# Reshaping a nanobody against a Bradyrhizobium amidase

The starting design was a 119-residue nanobody lying across helices of a Bradyrhizobium amidase sequence, possibly one domain of the protein. Every structure here was predicted, and every effect rests on a computed assessment of the interface, not a measurement.

Target: MTMGLKRKRFKQKDSLETRLTQFARDMRRRADQKPPGDQRDAFLKRAYNADQAIDLERQLREHR

Starting design: QWQLVESGGGLVQAGGSLRLSCTASGFTSPPYQMGWYRQTAGNEREWVAFILIDGYSFYADSVKGRFTISRDNAKNTVYLQMNSLKPEDTAVYYCAARQSVDGNLSYYWGQGTPVTVSS

The two are predicted to dock like this:
């Protein structure tokens, strides 16, 4: 029984990748509600920063 | 030489506080993304707190409201303020960061700083 639990690679319930993905989606939704300009660009930049953080988190999981 | 240098770990009583620091040395600009992870014996590392270059921060549910991540880009340093510590917070805490080195994006781990919270 215990061997099966260890082989499931217990995941932290509170996934950082999920949180960052939801954040990026929300920022893009807010950008879509803005005309072209500084406010729209700021939301898109926040979304891009979150995308980069997702890539980092994946690499850190792979190289632990 | 590029490295992350962690400090601030130690032994503290439950209910106490510690402030961890992670300084990126050898870089000419702030790391793009930084985070804190922790690991207890027999378990995989889990994320604790994460901060984007623009200051937006994220916390694991287990530490939300007790821990605060912040960064000082002028010092290339990220902090983790840990309040209301519990024995369950006992772990080795690792800093991680993403940075451009010689035109390549790379990730870096610190060596870890042990934190022990006694009951």
């Amino acid at each position: 029984m215990t061997m099966g639990l260890k082989r499931k690679r217990f995941k932290q319930k509170d996934s950082l990748e999920t949180r960052l993905t939801q954040f990026a989606r929300d920022m893009r939704r807010r950008a879509d509600q803005k005309p072209p300009g500084d406010q729209r660009d700021a939301f898109l930049k926040r979304a891009y920063n979150a995308d980069q953080a997702i890539d980092l988190e994946r690499q850190l999981r792979e190289h632990r | 030489q590029w490295q992350l240098v962690e400090s601030g770990g130690g032994l503290v009583q439950a209910g106490g506080s510690l402030r961890l620091s992670c300084t990126a040395s050898g870089f000419t600009s702030p790391p793009y993304q930084m985070g804190w992870y922790r690991q207890t014996a027999g378990n995989e590392r889990e994320w604790v707190a994460f901060i984007l270059i623009d200051g937006y921060s994220f916390y694991a549910d287990s530490v939300k409201g007790r821990f605060t991540i912040s960064r000082d880009n002028a010092k290339n340093t990220v902090y983790l303020q840990m309040n209301s510590l519990k024995p369950e917070d006992t772990a080795v805490y690792y800093c991680a960061a993403r940075q451009s080195v010689d035109g390549n994006l790379s990730y870096y781990w610190g060596q870890g700083t042990p934190v022990t919270v006694s009951s």

Numbering is sequential along each chain, not by antibody convention. The binder's CDR2 loop covered target Leu16, Leu20 and Phe23, while CDR3 lay over target Leu56 and Leu60. Below, substituted residues are the binder's, and the residues they touch are the target's.

## Step 1

Tyrosine 32 to glutamate changed a CDR1 residue with no steady contact. The variant showed no predicted gain or loss and was set aside. Glu32 only grazed Asn49, suggesting a peripheral position.

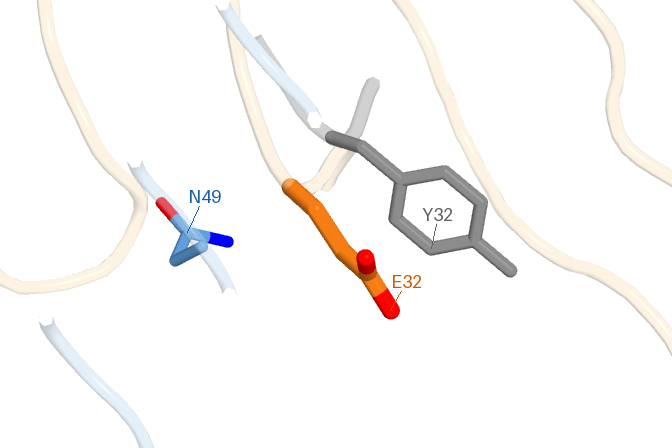
Tyrosine 32 (gray, old) to glutamate (orange, new), beside target Asn49 (blue). Each close-up shows one of several predicted models, with close polar atoms joined by dashes; the discussion ignores those that don't recur across predictions.

## Step 2

Glutamine 33 to methionine, leucine 52 to aspartate and alanine 96 to glycine came together. Gln33 had touched Gln52 and Ala53, Leu52 had met Asn49, and Ala96 had met Leu60. The prediction suggested a less potent binder than the working design. No reliable pose emerged, though lost nonpolar packing is a plausible cause.

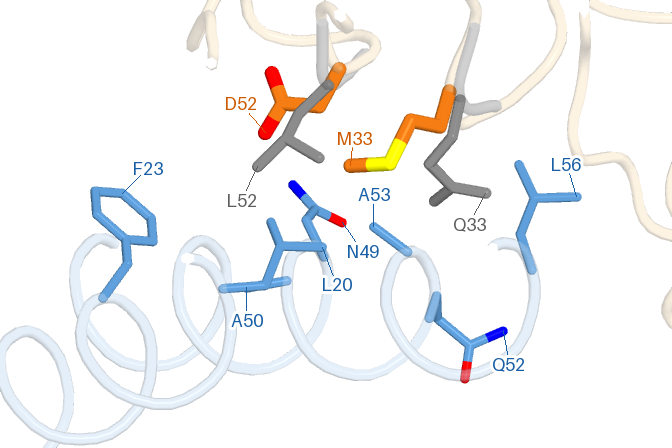
Glutamine 33 to methionine and leucine 52 to aspartate, overlaid on the earlier pose near target Asn49, Gln52 and Ala53.

## Step 3

Tyrosine 56 to arginine replaced a CDR2 ring resting on Phe23. Per the model, binding moved downward. The variant's placement was uncertain, but target Phe23 may prefer an aromatic neighbor to a flexible, charged one.

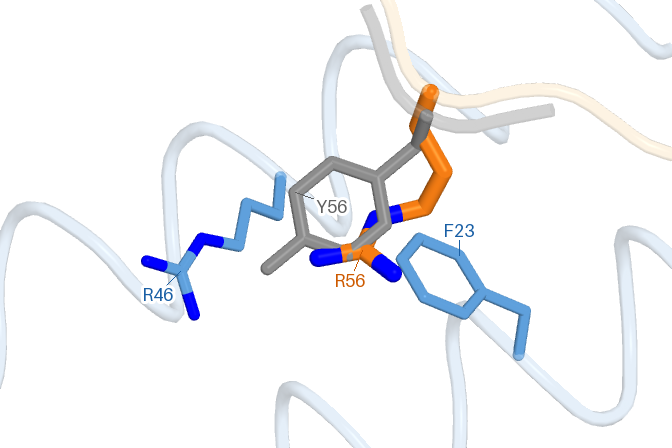
Tyrosine 56 to arginine, near target Phe23 and Arg46.

## Step 4

Glutamine 33, phenylalanine 50 and alanine 97 each went to tryptophan, and leucine 105 to tyrosine. Gln33 had touched Gln52 and Ala53, and Phe50 Leu16, Ala53 and Leu56; the others made marginal contact. The result was weaker predicted binding. With no dependable pose, crowding by the larger rings remains a guess.

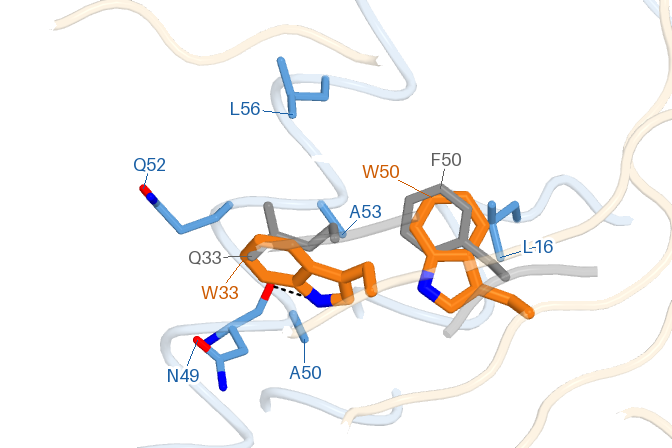
Glutamine 33 and phenylalanine 50 to tryptophan, near target Leu16, Ala53 and Leu56.

## Step 5

Aspartate 54 to asparagine neutralized a CDR2 residue hydrogen-bonded to Asn49. Carrying it, the binder was greatly impaired in predicted binding and could not be placed confidently. Asparagine can still form hydrogen bonds, so the negative charge probably mattered, perhaps through nearby target Arg46.

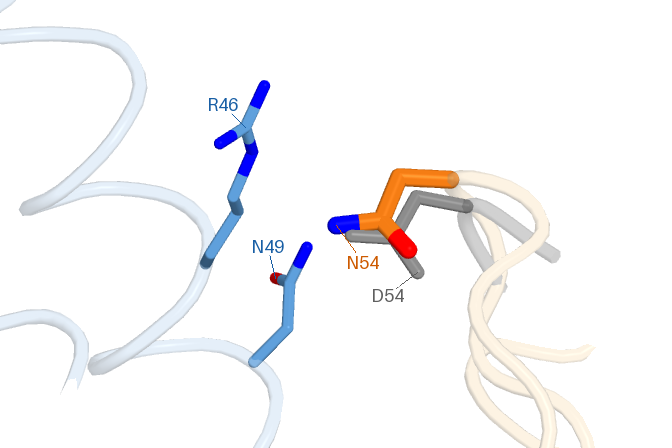
Aspartate 54 to asparagine, near target Arg46 and Asn49.

## Step 6

Arginine 98 to histidine altered a CDR3 residue that had salt-bridged Asp55, hydrogen-bonded to the Gln52 backbone and touched Leu56. The variant was a keeper, predicted to bind better, and became the working design.

His98 rested on Ala53 and Leu56. Binder Asp54 gained a salt bridge to Arg46, Phe50 traded Leu56 for Leu20, and Leu52 reached Phe23. The shorter side chain may have let CDR2 settle more favorably.

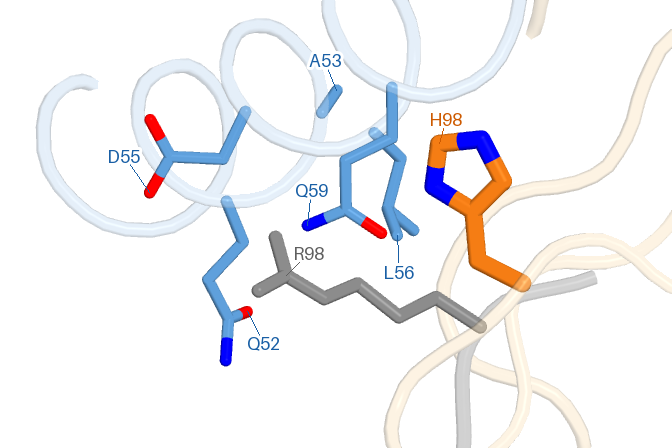
Arginine 98 to histidine, near target Ala53, Asp55 and Leu56.

## Step 7

Glutamine 33 to proline changed a CDR1 residue now only brushing Asn49 and Gln52. As modelled, it rendered the binder far less potent. Pro33 touched Ala53, but binder Tyr107 lost a hydrogen bond to Glu57. Proline's rigid backbone may have disturbed the wider fit.

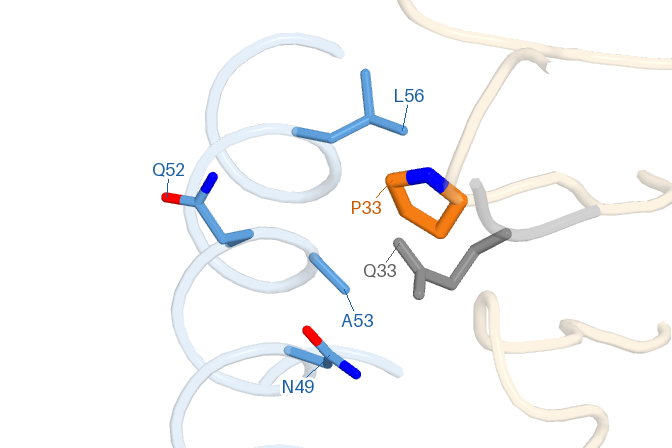
Glutamine 33 to proline, near target Asn49, Gln52 and Ala53.

## Step 8

Glutamine 33 to proline returned with histidine 98 to arginine and tyrosine 107 to proline. His98 had touched Ala53 and Leu56, while Tyr107 in CDR3 had covered Leu56, Glu57 and Leu60. Predicted binding moved neither up nor down, and the working design stayed.

The pose shifted: Pro33 met Gln52, Ala53 and Leu56, Arg98 regained Asp55, and Pro107 touched Gln59. The CDR3 substitutions apparently offset the cost of Pro33.

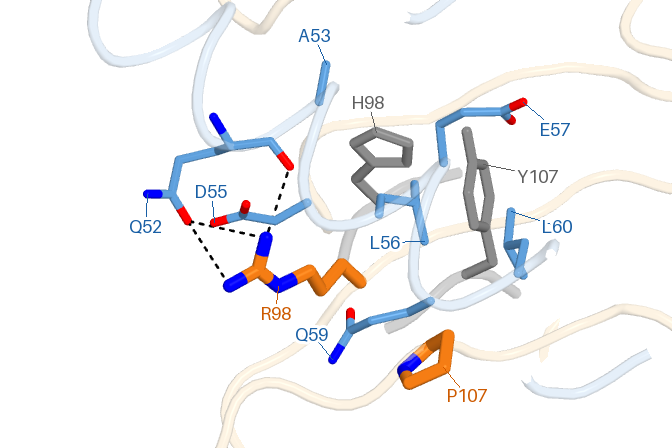
Histidine 98 to arginine and tyrosine 107 to proline, near target Asp55, Leu56 and Gln59.

## Step 9

Phenylalanine 50 to alanine, tyrosine 56 to leucine and histidine 98 to isoleucine replaced three rings. These had touched, respectively, Leu16, Leu20 and Ala53; Phe23 and Arg46; and Ala53 and Leu56. What they produced was far weaker predicted binding, without a trustworthy pose. The replacements probably covered the target's hydrophobic face less fully.

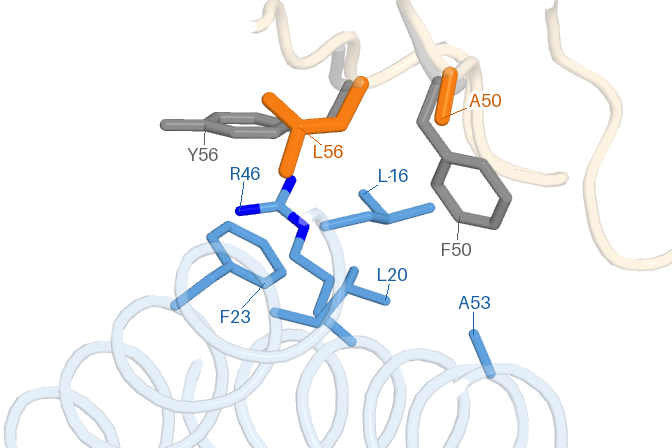
Phenylalanine 50 to alanine and tyrosine 56 to leucine, near target Leu16, Leu20 and Phe23.

## Step 10

Glutamine 33 to proline and tyrosine 107 to proline were joined by isoleucine 53 to threonine in CDR2. Gln33 and Ile53 had grazed Asn49, and Tyr107 had hydrogen-bonded to Glu57. Carrying all three, the binder improved in predicted binding and became the working design.

Thr53 hydrogen-bonded to Asn49 through both backbone and side chain, the latter impossible for isoleucine. Pro33 lay against Asn49, Gln52 and Ala53, and Pro107 against Gln59 and Leu60. Since Pro33 alone had been harmful, its effect seemed to depend on its companions.

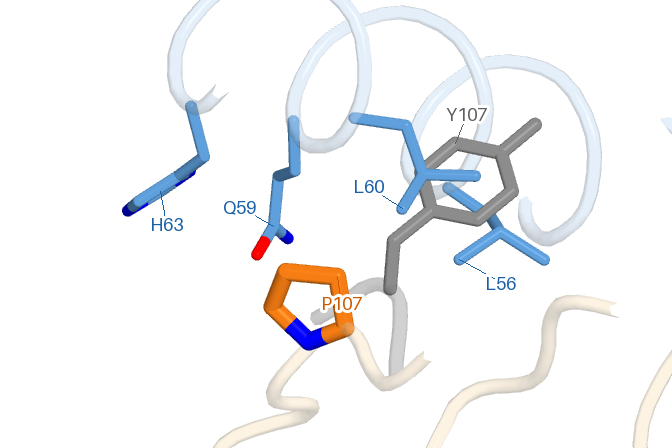
Tyrosine 107 to proline near target Gln59 and Leu60, with the old binder overlaid on the new pose.

## Step 11

Asparagine 104 to arginine changed a CDR3 residue lacking steady contact. The variant brought no computed gain or loss and was not kept. Arg104 found no lasting partner either, which probably explains the tie.

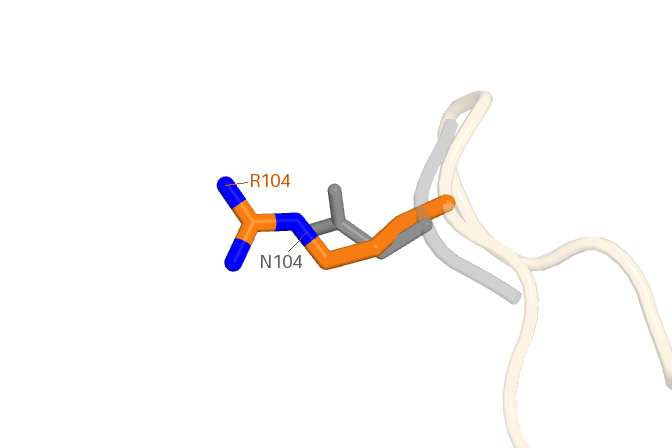
Asparagine 104 to arginine, with no target residue close enough to draw.

## Step 12

Threonine 53 to serine accompanied alanine 97 to valine and histidine 98 to tyrosine. Thr53 had held Asn49, Ala97 had skimmed Leu56, and His98 had touched Asp55 and hydrogen-bonded to the Leu56 backbone. The model suggested a far less potent binder.

Ser53 kept only the side-chain bond to Asn49, Tyr98 lacked the backbone bond to Leu56, and CDR1 lost packing. These losses may have added up.

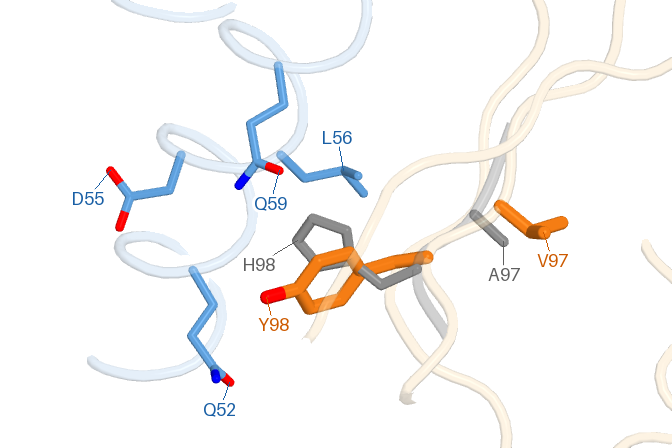
Histidine 98 to tyrosine and alanine 97 to valine, near target Asp55 and Leu56.

## Step 13

CDR2 received threonine 53 to glutamate, aspartate 54 to asparagine, tyrosine 56 to phenylalanine and phenylalanine 58 to proline. Thr53 had held Asn49, Asp54 had paired with Arg46, and both rings had touched Phe23. Per the model, binding moved sharply downward.

Glu53 gained a salt bridge to Lys45, but Asn54 lost the one to Arg46, and Pro58 touched Leu16 instead of Leu20 and Phe23. Asn54, costly alone earlier, likely contributed.

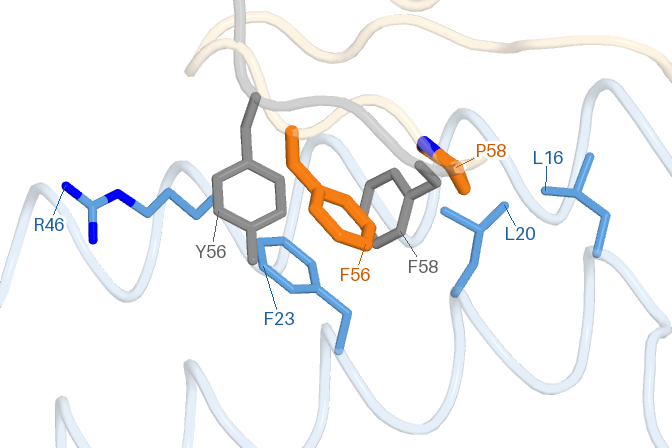
Phenylalanine 58 to proline and tyrosine 56 to phenylalanine, near target Leu16, Leu20 and Phe23.

## Step 14

Tyrosine 59 to arginine changed a CDR2 residue whose backbone hydrogen-bonded to Arg19. It left predicted binding essentially unaltered and was not carried forward. The bond persisted, presumably because it did not rely on the side chain.

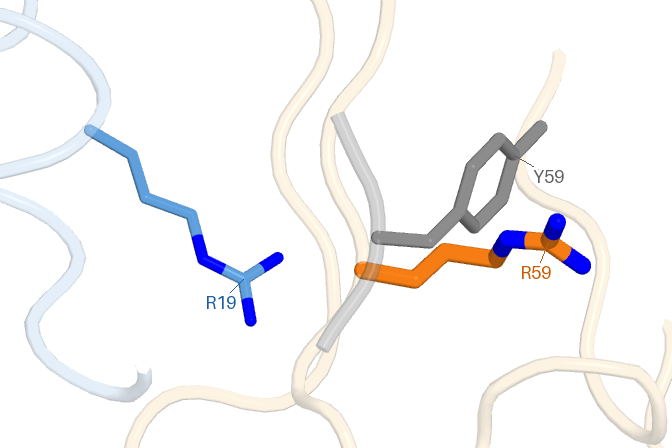
Tyrosine 59 to arginine, beside target Arg19.

## Step 15

Leucine 52 to serine came with histidine 98 to arginine and serine 106 to alanine. Leu52 had touched Phe23 and Asn49, His98 had met Asp55 and Leu56, and Ser106 had brushed Gln59. Carrying these, the binder was severely impaired in modelled binding. Its pose was unresolved, so losing leucine's nonpolar bulk is only a possible cause.

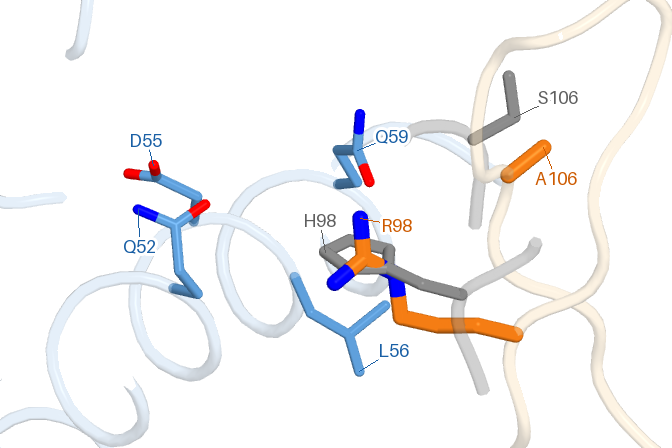
Histidine 98 to arginine and serine 106 to alanine, near target Asp55, Leu56 and Gln59.

## Step 16

This step combined leucine 52 to tyrosine, threonine 53 to asparagine, aspartate 54 to proline and leucine 105 to phenylalanine. The three CDR2 residues had engaged Phe23, Asn49 and Arg46, and the Leu105 backbone had bonded to Gln59. The variant was dropped, predicted to bind far worse. No convincing pose showed why, although proline cannot supply aspartate's salt bridge.

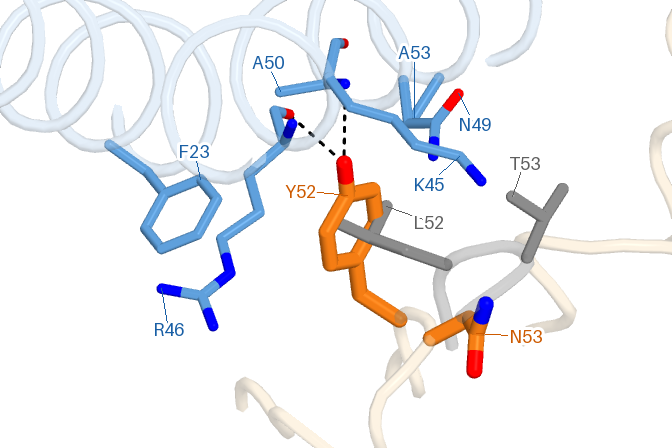
Leucine 52 to tyrosine and threonine 53 to asparagine, near target Phe23, Arg46 and Asn49.

## Step 17

Tyrosine 32 to tryptophan, aspartate 54 to serine, tyrosine 59 to valine and leucine 105 to isoleucine changed residues contacting Gln52, Arg46, Arg19 and Gln59, respectively. Together they were expected to render the binder far less potent.

Val59 kept the backbone bond, but Trp32 and Ser54 had no steady partners and Ile105 only grazed Gln59. Removing the charge at binder position 54 was again a likely contributor.

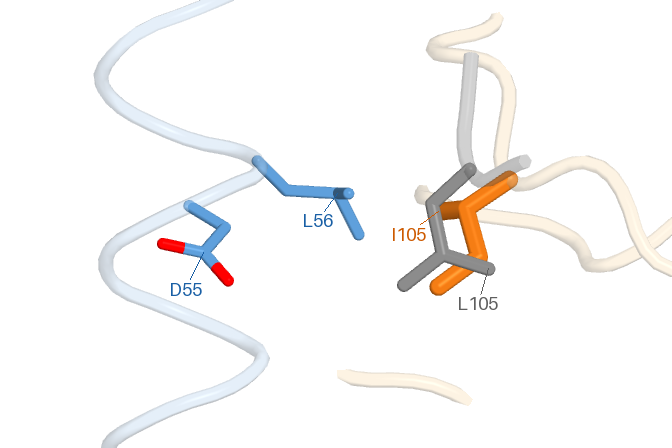
Leucine 105 to isoleucine, near target Asp55 and Leu56.

## Step 18

Tyrosine 32 to glutamate, methionine 34 to alanine, serine 57 to threonine and histidine 98 to arginine came together. Tyr32 had touched Gln52, and His98 Asp55 and Leu56; the others had no stable contact. Predicted binding moved upward, and this became the working design.

Arg98 hydrogen-bonded to Gln52 and rested on Leu56, while the other new residues made no steady contact. Binder Pro33 reached Leu56 and Leu52 reached Ala50, but other contacts disappeared, leaving the gain without a clear explanation.

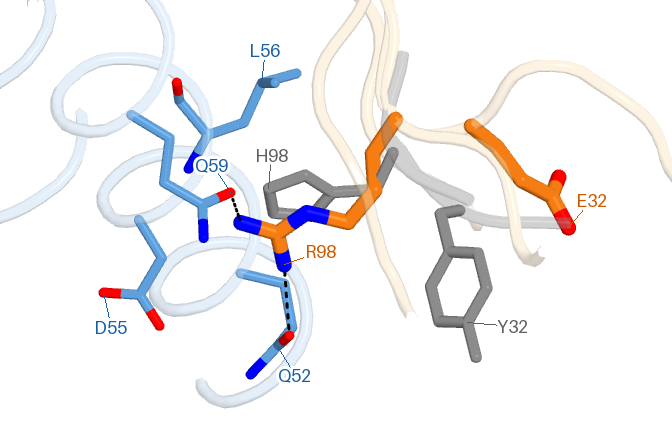
Histidine 98 to arginine and tyrosine 32 to glutamate, near target Gln52 and Leu56.

## What this target wants from a binder

The step 18 design was best overall, predicted to bind far better than the start, with moderate confidence in its interface. It carried Glu32, Pro33, Ala34, Thr53, Thr57 and Pro107, with Arg98 restored.

Final design: QWQLVESGGGLVQAGGSLRLSCTASGFTSPPEPAGWYRQTAGNEREWVAFILTDGYTFYADSVKGRFTISRDNAKNTVYLQMNSLKPEDTAVYYCAARQSVDGNLSPYWGQGTPVTVSS

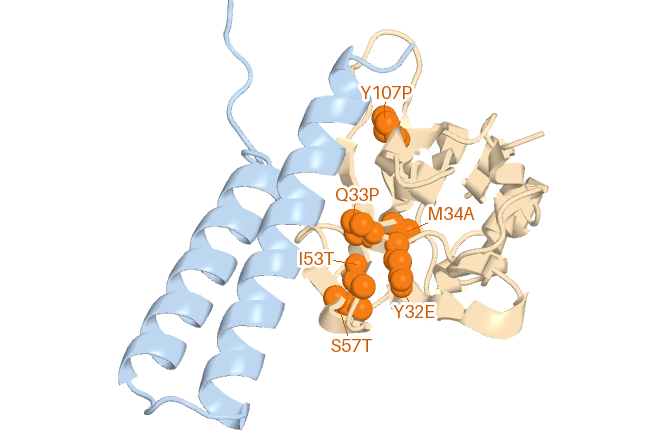
The final complex, with the target pale blue, the binder pale orange and side chains differing from the start as orange spheres.

The predictions favor a broad hydrophobic surface: binder Phe50 against Leu16, Ala53 and Leu56, Leu52 against Asn49 and Ala50, and aromatic Tyr56 and Phe58 around Phe23. In the framework, Trp47 covered Leu16, Tyr37 and Trp109 met Leu60, and Asp61 paired with Arg19, though none of these was varied.

They also favor a negative charge at binder position 54, facing target Arg46, and histidine or arginine at 98, depending on context, against target Leu56. Prolines at binder positions 33 and 107 were favored as a set with threonine at 53.

The predictions argue against neutralizing Asp54, putting arginine at 56 or introducing Pro33 alone. Less directly, since those substitutions came in groups, they also discourage resizing the binder's hydrophobic residues at 50, 52 and 58.